The surface this nanobody covered on the Streptococcus 16S rRNA processing protein RimM consisted mainly of β-strands and the short loops beside them, with aromatic side chains lying among acidic and polar ones. Every structure and binding effect described here was computed rather than measured.

Target sequence: MSYGDIKKELKQLCENGWDASFSYAGQNCAIFPNTSTDFLVSIGDNDYHARSYDELINLDISGKTLVEVISKSTDIQYY

Starting nanobody: DVQLVESGGGLVQPGGSLRLSCAASGRTFIKLAFGWFRQAPGKEREFVVAIRGSRITNDAVSLEGRFTISRDNAKNTVYLQINSLRPEDTAVYYCASGWRPVSGPLSGSETYDYWGQGTLVTVSS

Backbone model:
């Protein structure tokens, strides 16, 4: 998937409140919308919080953005 | 580990309503999906209703609309609203929980890793 495709799906996630799951570096990962302004990202054992779409796509995950992490992931699904 | 404690069961008359509660602890509540199951005397445990996330889904309301699940993330509590109670609703009701983004059916008991001890609902005949 391109970075543009990933950003488009993440924007839809923020607007629609979809959960996401994916695998990254052998770790179970997910995005959990709590409210329209509160998103929890779980990368294996580490949690990250974002309050908007812009924060979500620019999260710092050990030196990578969430978009970059998803670009290197497998089995991404939305619910 | 997740600990689940049901409450709110009791004796009710036909046509009445009851709200069951399920208090959850032990892990981050927002990461969990929840289901309600029930077991009537002499019957196998059966699926009632489930909720994955914050969205209302087909799993959040039973086919007849009498059973509705909801969650309060601020209170780490899940509810089962039971309306228009009938004698056949007499059962022990169980709260169950598992990892929220699951691809399998929420109606399957194997989807859930954690179970409460149950709360008895008795509808008088």
């Amino acid at each position: 998937m391109s970075y543009g495709d990933i950003k488009k799906e993440l924007k839809q996630l923020c607007e629609n409140g979809w959960d996401a799951s994916f695998s990254y570096a052998g770790q179970n990962c997910a995005i959990f919308p709590n409210t329209s302004t509160d998103f929890l990202v779980s990368i294996g054992d580490n949690d990250y919080h974002a309050r908007s779409y812009d924060e979500l796509i620019n999260l710092d995950i050990s030196g990578k953005t969430l978009v970059e992490v998803i670009s290197k992931s497998t089995d991404i699904q939305y619910y | 580990d997740v600990q689940l404690v049901e409450s709110g069961g009791g004796l009710v008359q036909p046509g009445g309503s009851l709200r069951l509660s399920c208090a959850a602890s032990g892990r981050t509540f927002i990461k969990l999906a929840f289901g309600w199951f029930r077991q009537a005397p002499g019957k196998e445990r059966e699926f009632v209703v489930a909720i994955r996330g914050s969205r209302i889904t087909n799993d959040a309301v039973s086919l007849e609309g009498r059973f509705t699940i909801s969650r309060d993330n601020a209170k780490n509590t899940v509810y089962l609203q039971i309306n228009s109670l009938r004698p056949e609703d007499t059962a022990v009701y169980y709260c169950a929980s598992g990892w929220r983004p699951v691809s399998g059916p929420l109606s399957g008991s194997e989807t859930y890793d954690y179970w409460g001890q149950g709360t008895l609902v008795t509808v008088s005949s």

Residues are numbered sequentially along each chain, not by an antibody scheme. At the start, the binder's CDR1 met target Phe32, Asn34, Leu40 and Asp47, with Lys31 forming a salt bridge to the last. CDR2 reached Gly17, Asn34 and Tyr79, while CDR3 covered Asp19, Ser21, Phe32, Pro33 and Tyr79. Each trial was compared with the baseline, the best design up to that point.

## Trial 1: I30T/P101R

Binder Ile30, in CDR1, rested against target Asn34, and Pro101, in CDR3, against Ser21, Phe32 and Tyr79. For predicted binding, I30T/P101R was harmful. The variant could not be placed reliably. A long, charged arginine may have suited the aromatic patch poorly, though the substitutions were not separated.

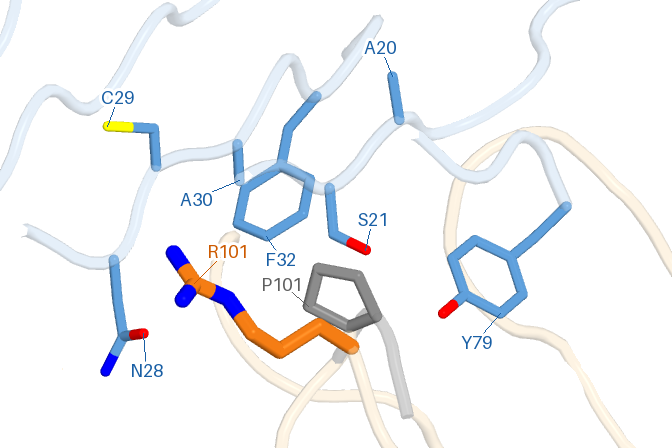
P101R near target Ser21, Phe32 and Tyr79, with the old side chain gray, the new one orange and target residues blue. Throughout, dashed lines are the polar contacts of just the one model drawn; the discussion ignores those that don't recur across predictions.

## Trial 2: I30S

Binder Ile30, the contact with target Asn34, was replaced alone. I30S was expected to leave binding about as it was, and was not kept. Serine only grazed Asn34 and Leu40, while binder Arg100 gained a hydrogen bond to Asn34. The isoleucine's bulk was apparently dispensable.

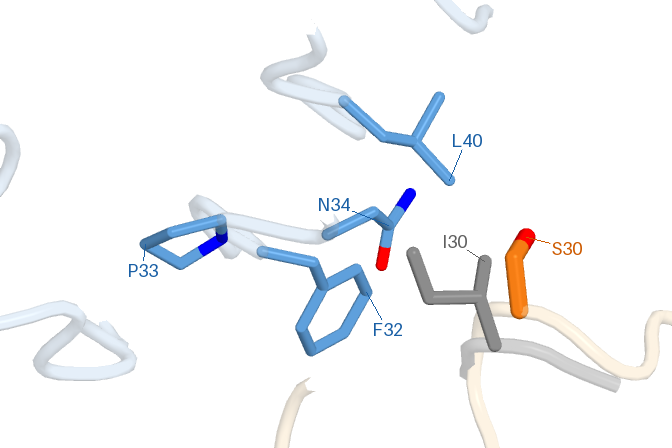
I30S beside target Phe32, Asn34 and Leu40.

## Trial 3: I30L/S103P

Binder Ile30 lay against target Asn34, and Ser103, in CDR3, brushed Tyr79. The prediction for I30L/S103P was a large improvement, and it became the baseline. Leu30 lightly touched Phe32, Asn34, Leu40 and His49, while Pro103 made no lasting contact. Binder Arg52 gained a salt bridge to Asp19, and Arg100 a hydrogen bond to Asn34. Proline may have stiffened CDR3, or leucine may have fitted better; neither was tested alone.

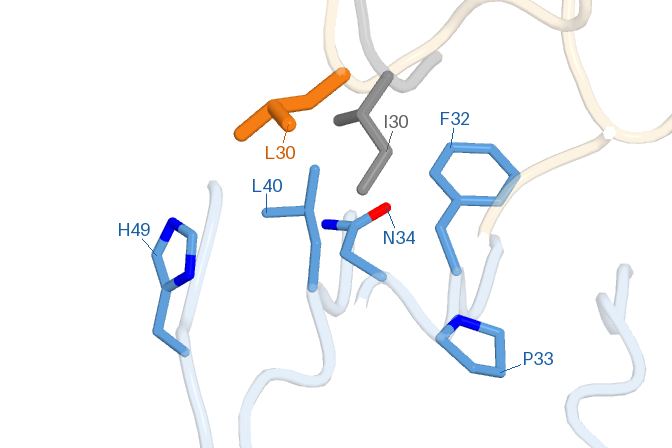
I30L among target Phe32, Asn34, Leu40 and His49.

## Trial 4: R55F/R100Y/P101S

Binder Arg55, in CDR2, contacted target Asn16 and Gly17 and hydrogen-bonded to the Tyr79 backbone. Arg100, in CDR3, lay on Phe32, formed a salt bridge with Asp19, and hydrogen-bonded to Asn34 and the Pro33 backbone. Pro101 sat against Phe32 and Tyr79. For modelled binding, R55F/R100Y/P101S was very harmful. No dependable pose emerged, plausibly because aromatic rings could not replace the arginines' charge and hydrogen bonding.

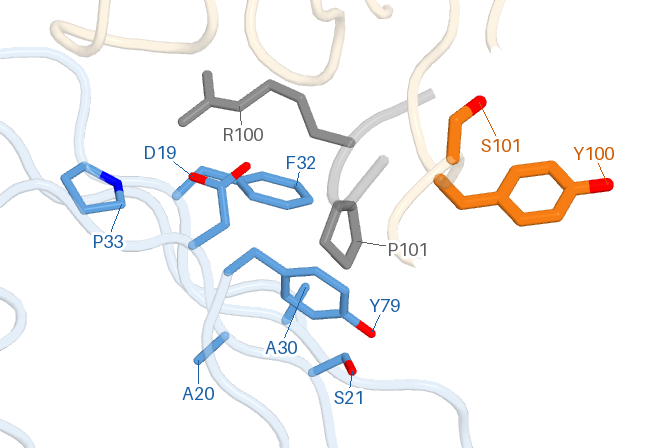
R100Y/P101S laid onto the earlier pose, near target Asp19, Phe32 and Tyr79.

## Trial 5: R55G/R100S/V102A

The same two binder arginines were shortened, along with CDR3 Val102, which skimmed target Tyr79. R55G/R100S/V102A was expected to weaken binding greatly. The binder's position became uncertain. Such small side chains presumably left the polar groups around Asp19 without partners.

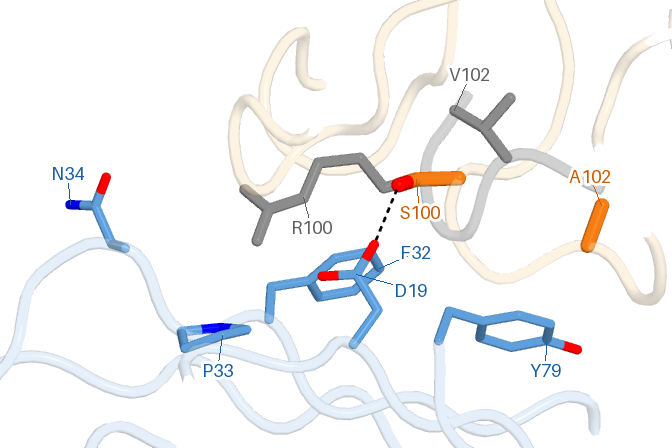
R100S/V102A near target Asp19, Phe32 and Tyr79.

## Trial 6: L30Y/R55T

Binder Leu30 made light contacts around target Phe32 and Asn34, while Arg55 reached Asn16, Gly17 and the Tyr79 backbone. L30Y/R55T was a probable impairment in the model. Tyr30 remained loosely engaged, and Thr55 exchanged the arginine's contacts for a backbone-to-backbone hydrogen bond with Asn34. The contacts did not reveal which substitution was costly.

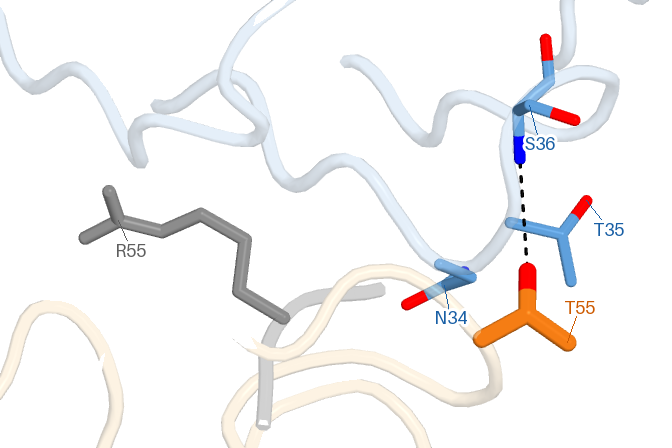
R55T near target Asn34, Thr35 and Ser36, with the old binder laid onto the new pose.

## Trial 7: R52Y/R100D

Binder Arg52, in CDR2, and Arg100 both formed salt bridges with target Asp19, and Arg52 also leaned on Tyr79. For predicted binding, R52Y/R100D was severely harmful. No trustworthy complex was obtained. Both positive partners of Asp19 were gone, and the new aspartate probably repelled it.

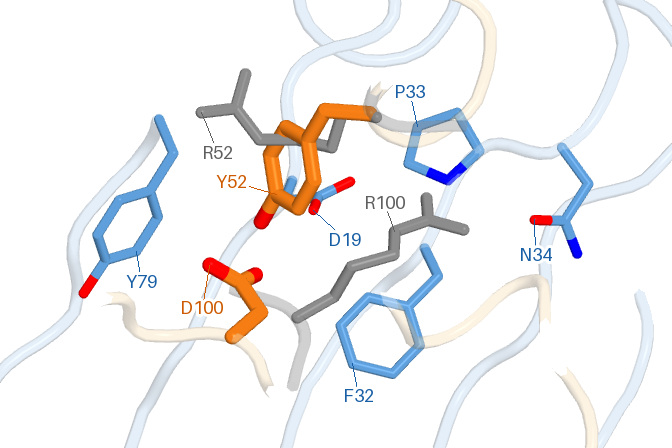
R52Y/R100D laid onto the earlier pose, near target Asp19, Phe32 and Tyr79.

## Trial 8: R52L/P101S/P103I

Binder Arg52 paired with target Asp19, Pro101 rested on Phe32 and Tyr79, and Pro103 had no stable partner. R52L/P101S/P103I was expected to weaken binding sharply. Ile103 reached Tyr79, but Leu52 lost touch with the target, Ser101 only grazed Phe32, and Arg100 no longer packed against Asp19. Removing both prolines may have loosened the loop that positioned Arg100.

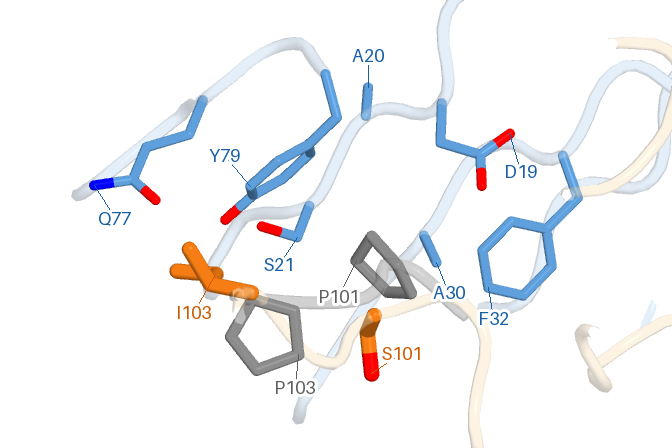
P101S/P103I near target Asp19, Phe32 and Tyr79.

## Trial 9: R55N

Binder Arg55 extended to target Asn16, Gly17 and the Tyr79 backbone. R55N was a probable improvement by the prediction, and became the baseline. Asn55 formed a backbone-to-backbone hydrogen bond with Asn34, and neighboring Ile56 settled against Gly17, Thr35 and Ser36, although Arg52 lost its packing on Asp19. Thr55 had made the same backbone bond in a poorer design, so the gain may have owed more to the seating of Ile56.

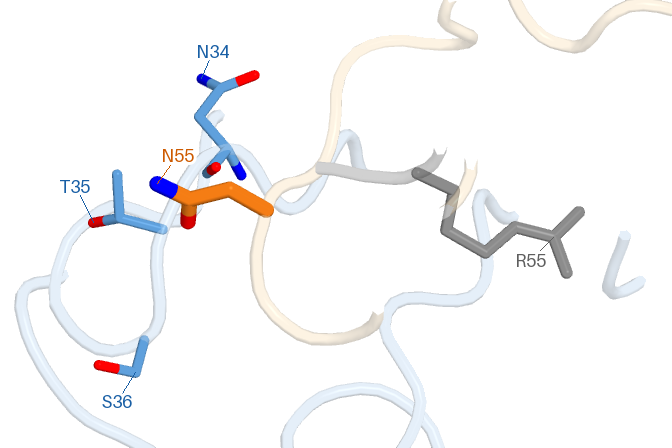
R55N near target Asn34, Thr35 and Ser36, with the old binder laid onto the new pose.

## Trial 10: S54D/N55R/S109E

Binder Ser54, in CDR2, brushed target Gly17, Pro33 and Asn34, and Asn55 held the backbone bond to Asn34. Ser109, in CDR3, made no regular contact. For computed binding, S54D/N55R/S109E was harmful. Asp54 took over the backbone bond and met Thr35, while Arg55 bonded to the Cys14 and Thr35 backbones and lay against Gly17 and Ser36. Glu109 stayed clear of the target, and binder Thr57 lost contact with Asn16. These contacts did not readily explain the decline.

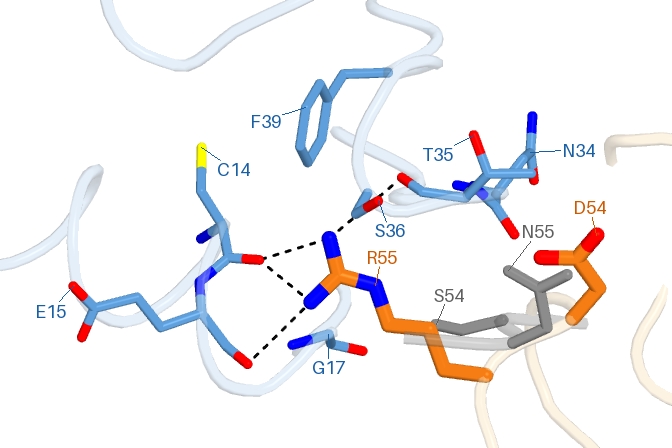
S54D/N55R near target Cys14, Gly17, Asn34 and Thr35.

## Trial 11: R52Y

Binder Arg52 by now touched target Asp19 only lightly. R52Y was expected to weaken binding. Tyrosine packed against Asp19 and hydrogen-bonded to it, but Asn55 lost its bond to Asn34, and Ile56 left Thr35 and Ser36. The ring probably won its local contact by displacing the rest of CDR2.

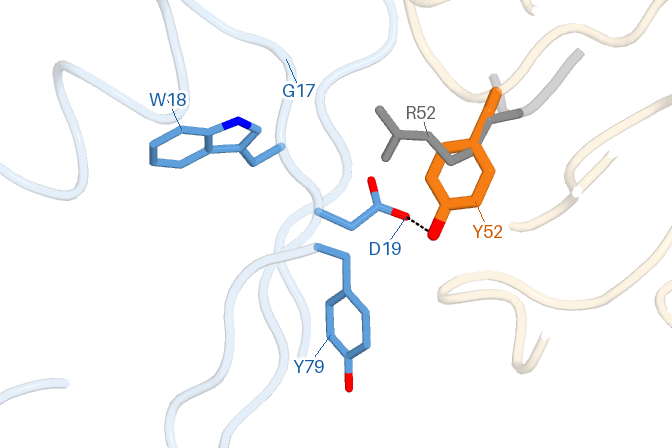
R52Y near target Gly17, Asp19 and Tyr79.

## Trial 12: R52S/S54D/N55R

Binder Arg52 skimmed target Asp19, Ser54 lightly met Gly17, Pro33 and Asn34, and Asn55 bonded to the Asn34 backbone. The model made R52S/S54D/N55R a probable improvement, and it became the baseline. Ser52 and Asp54 made only light contacts, but Arg55 lay on Gly17 and hydrogen-bonded to the Gly17 and Tyr79 backbones. Binder Leu30 closed on Asn34 and framework Arg71 bonded to its backbone, while Ile56 lost its contacts.

Trial 10 had included the same S54D/N55R pair, but with Arg52 and Glu109. A small residue at 52 may have made room for Arg55 to reach Tyr79, although the absence of Glu109 could also have mattered.

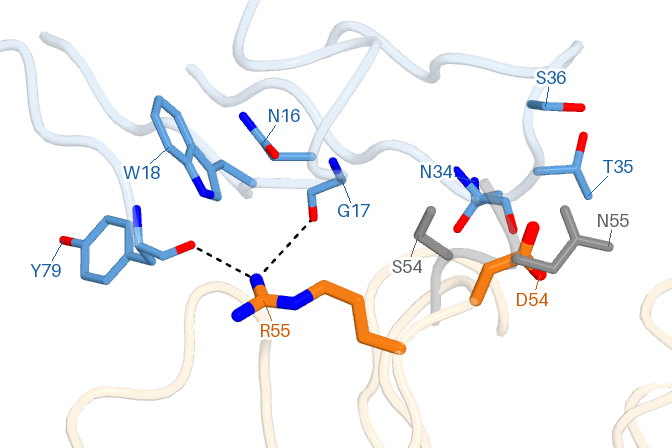
S54D/N55R near target Gly17, Asn34 and Tyr79, with the old binder laid onto the new pose.

## Trial 13: L30M/D54W

Binder Leu30 rested on target Asn34, and Asp54 skirted Pro33 through Ser36. For predicted binding, L30M/D54W was harmful. Met30 kept the Asn34 contact, and Trp54 spread across Gly17, Pro33 through Ser36, and Phe39. The added contact brought no net benefit, perhaps because the ring covered polar groups without satisfying them.

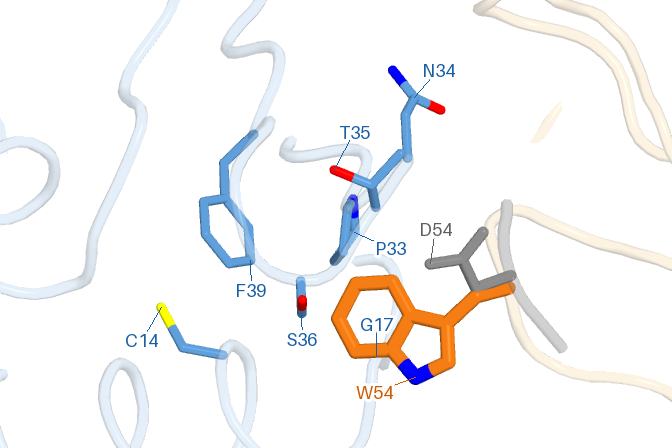
D54W among target Gly17, Pro33, Asn34, Thr35, Ser36 and Phe39.

## Trial 14: L30D/D54Y/R100K

Binder Leu30 and Asp54 both bordered target Asn34, while Arg100 linked it with Asp19, Phe32 and Pro33. L30D/D54Y/R100K was expected to weaken binding greatly. The variant had no convincing placement. Lysine kept the charge but lacked arginine's flat, multiply bonding end group, a possible cause that could not be separated from the other substitutions.

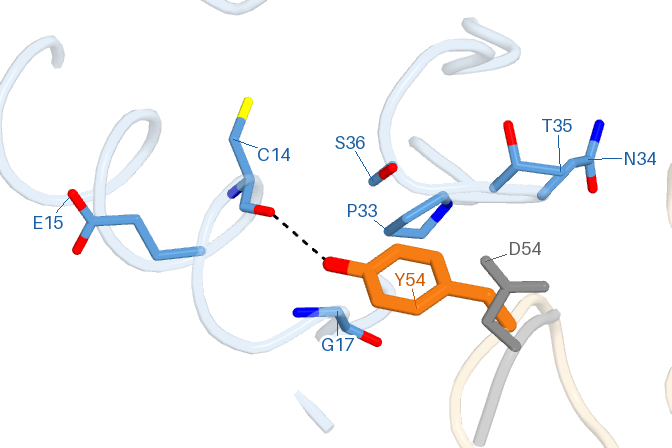
D54Y near target Gly17, Pro33, Asn34 and Thr35.

## Trial 15: L30R/G53R

Binder Leu30 contacted target Asn34, and Gly53, in CDR2, lay just at Pro33 and Asn34. L30R/G53R was a probable large impairment in the prediction. The pose was left unresolved. Two long, positive side chains may have crowded this area, particularly where glycine had allowed a close approach.

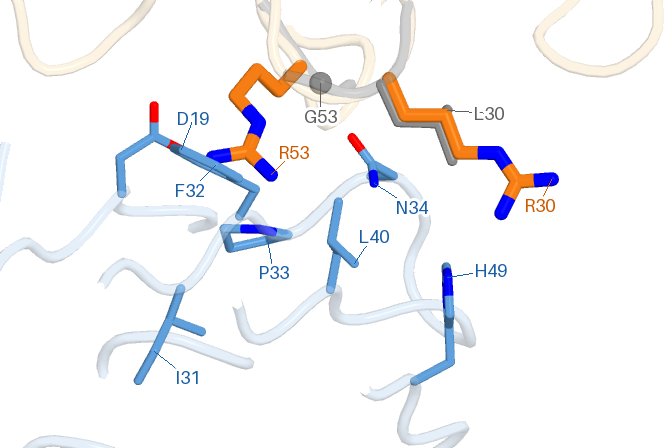
L30R/G53R laid onto the earlier pose, near target Phe32, Pro33, Asn34 and Leu40.

## Trial 16: P101Y

Binder Pro101 nestled against target Asp19, Phe32 and Tyr79. For modelled binding, P101Y was very harmful. Tyrosine contacted target Ala30 and Phe32, hydrogen-bonded to Ser42, and made a backbone hydrogen bond to Tyr79. Binder Arg100 and Pro103 also gained contacts with Tyr79, but Leu30 lost Asn34. Proline's compact shape and backbone constraint apparently mattered more than the added bonds.

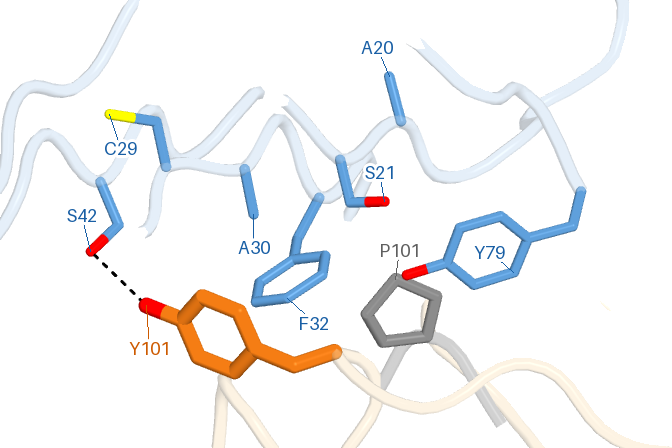
P101Y near target Ala30, Phe32, Ser42 and Tyr79.

## Trial 17: L30Y/R100V

Binder Leu30 lay against target Asn34, and Arg100 held its network with Asp19, Phe32, Pro33 and Asn34. L30Y/R100V was expected to weaken binding severely. No reliable arrangement was found. Valine could supply neither a salt bridge nor side-chain hydrogen bonds, which likely contributed.

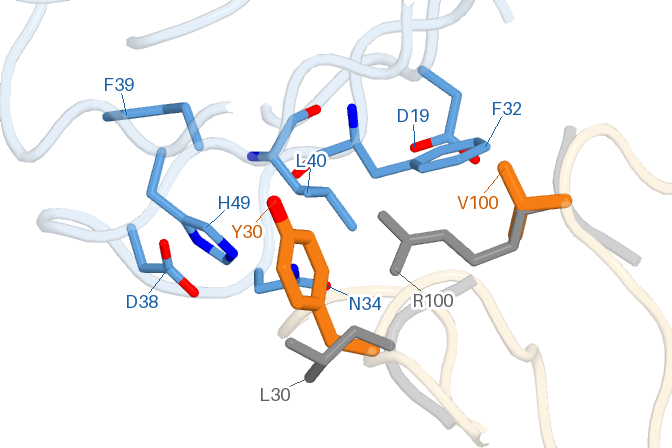
L30Y/R100V laid onto the earlier pose, near target Asp19, Phe32, Asn34 and Leu40.

## What the predictions favored

The best design came from trial 12 and carried I30L/R52S/S54D/S103P, with position 55 returned to arginine. It was predicted to bind far better than the start, with a confidently modelled interface.

Final nanobody: DVQLVESGGGLVQPGGSLRLSCAASGRTFLKLAFGWFRQAPGKEREFVVAISGDRITNDAVSLEGRFTISRDNAKNTVYLQINSLRPEDTAVYYCASGWRPVPGPLSGSETYDYWGQGTLVTVSS

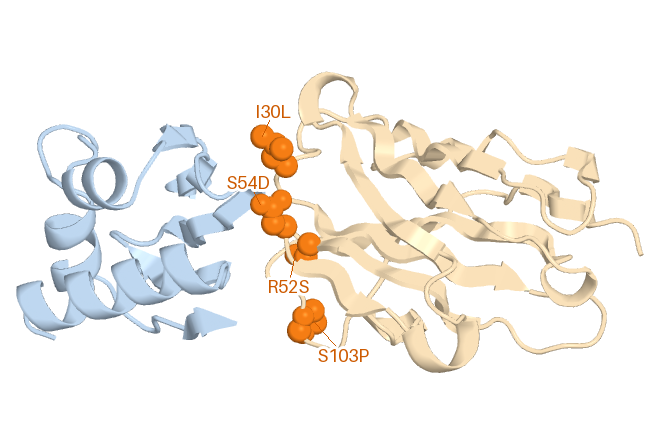
The whole final complex, with the target pale blue, the binder pale orange and side chains that differ from the start as orange spheres.

Above all, the predictions favored arginine at binder position 100 and proline at 101, covering target Asp19, Phe32, Asn34 and Tyr79. Every variant lacking Arg100 fared far worse, even with lysine, though each carried other substitutions. Every variant lacking Pro101 also declined, including one changed only there.

In CDR1, Lys31 lay on target Phe32 and Leu40 and paired with Asp47, but was never varied. Leucine at 30 was favored together with proline at 103, although serine at 30 was tolerated. In CDR2, the preferred combination was small residues at 52 to 54 with Arg55 reaching the target's Gly17 and Tyr79 backbones, supported by framework Arg71 at Asn34. Asparagine at 55 was a useful alternative alongside Arg52 and Ser54.

The predictions argued against aromatic rings at binder positions 52 and 101 and, less directly, against aromatic or charged residues at 30 and bulk at 53 and 54. Extra contacts from a large side chain repeatedly accompanied weaker predicted binding, so preserving the fit of the loops appeared to matter more than covering additional surface.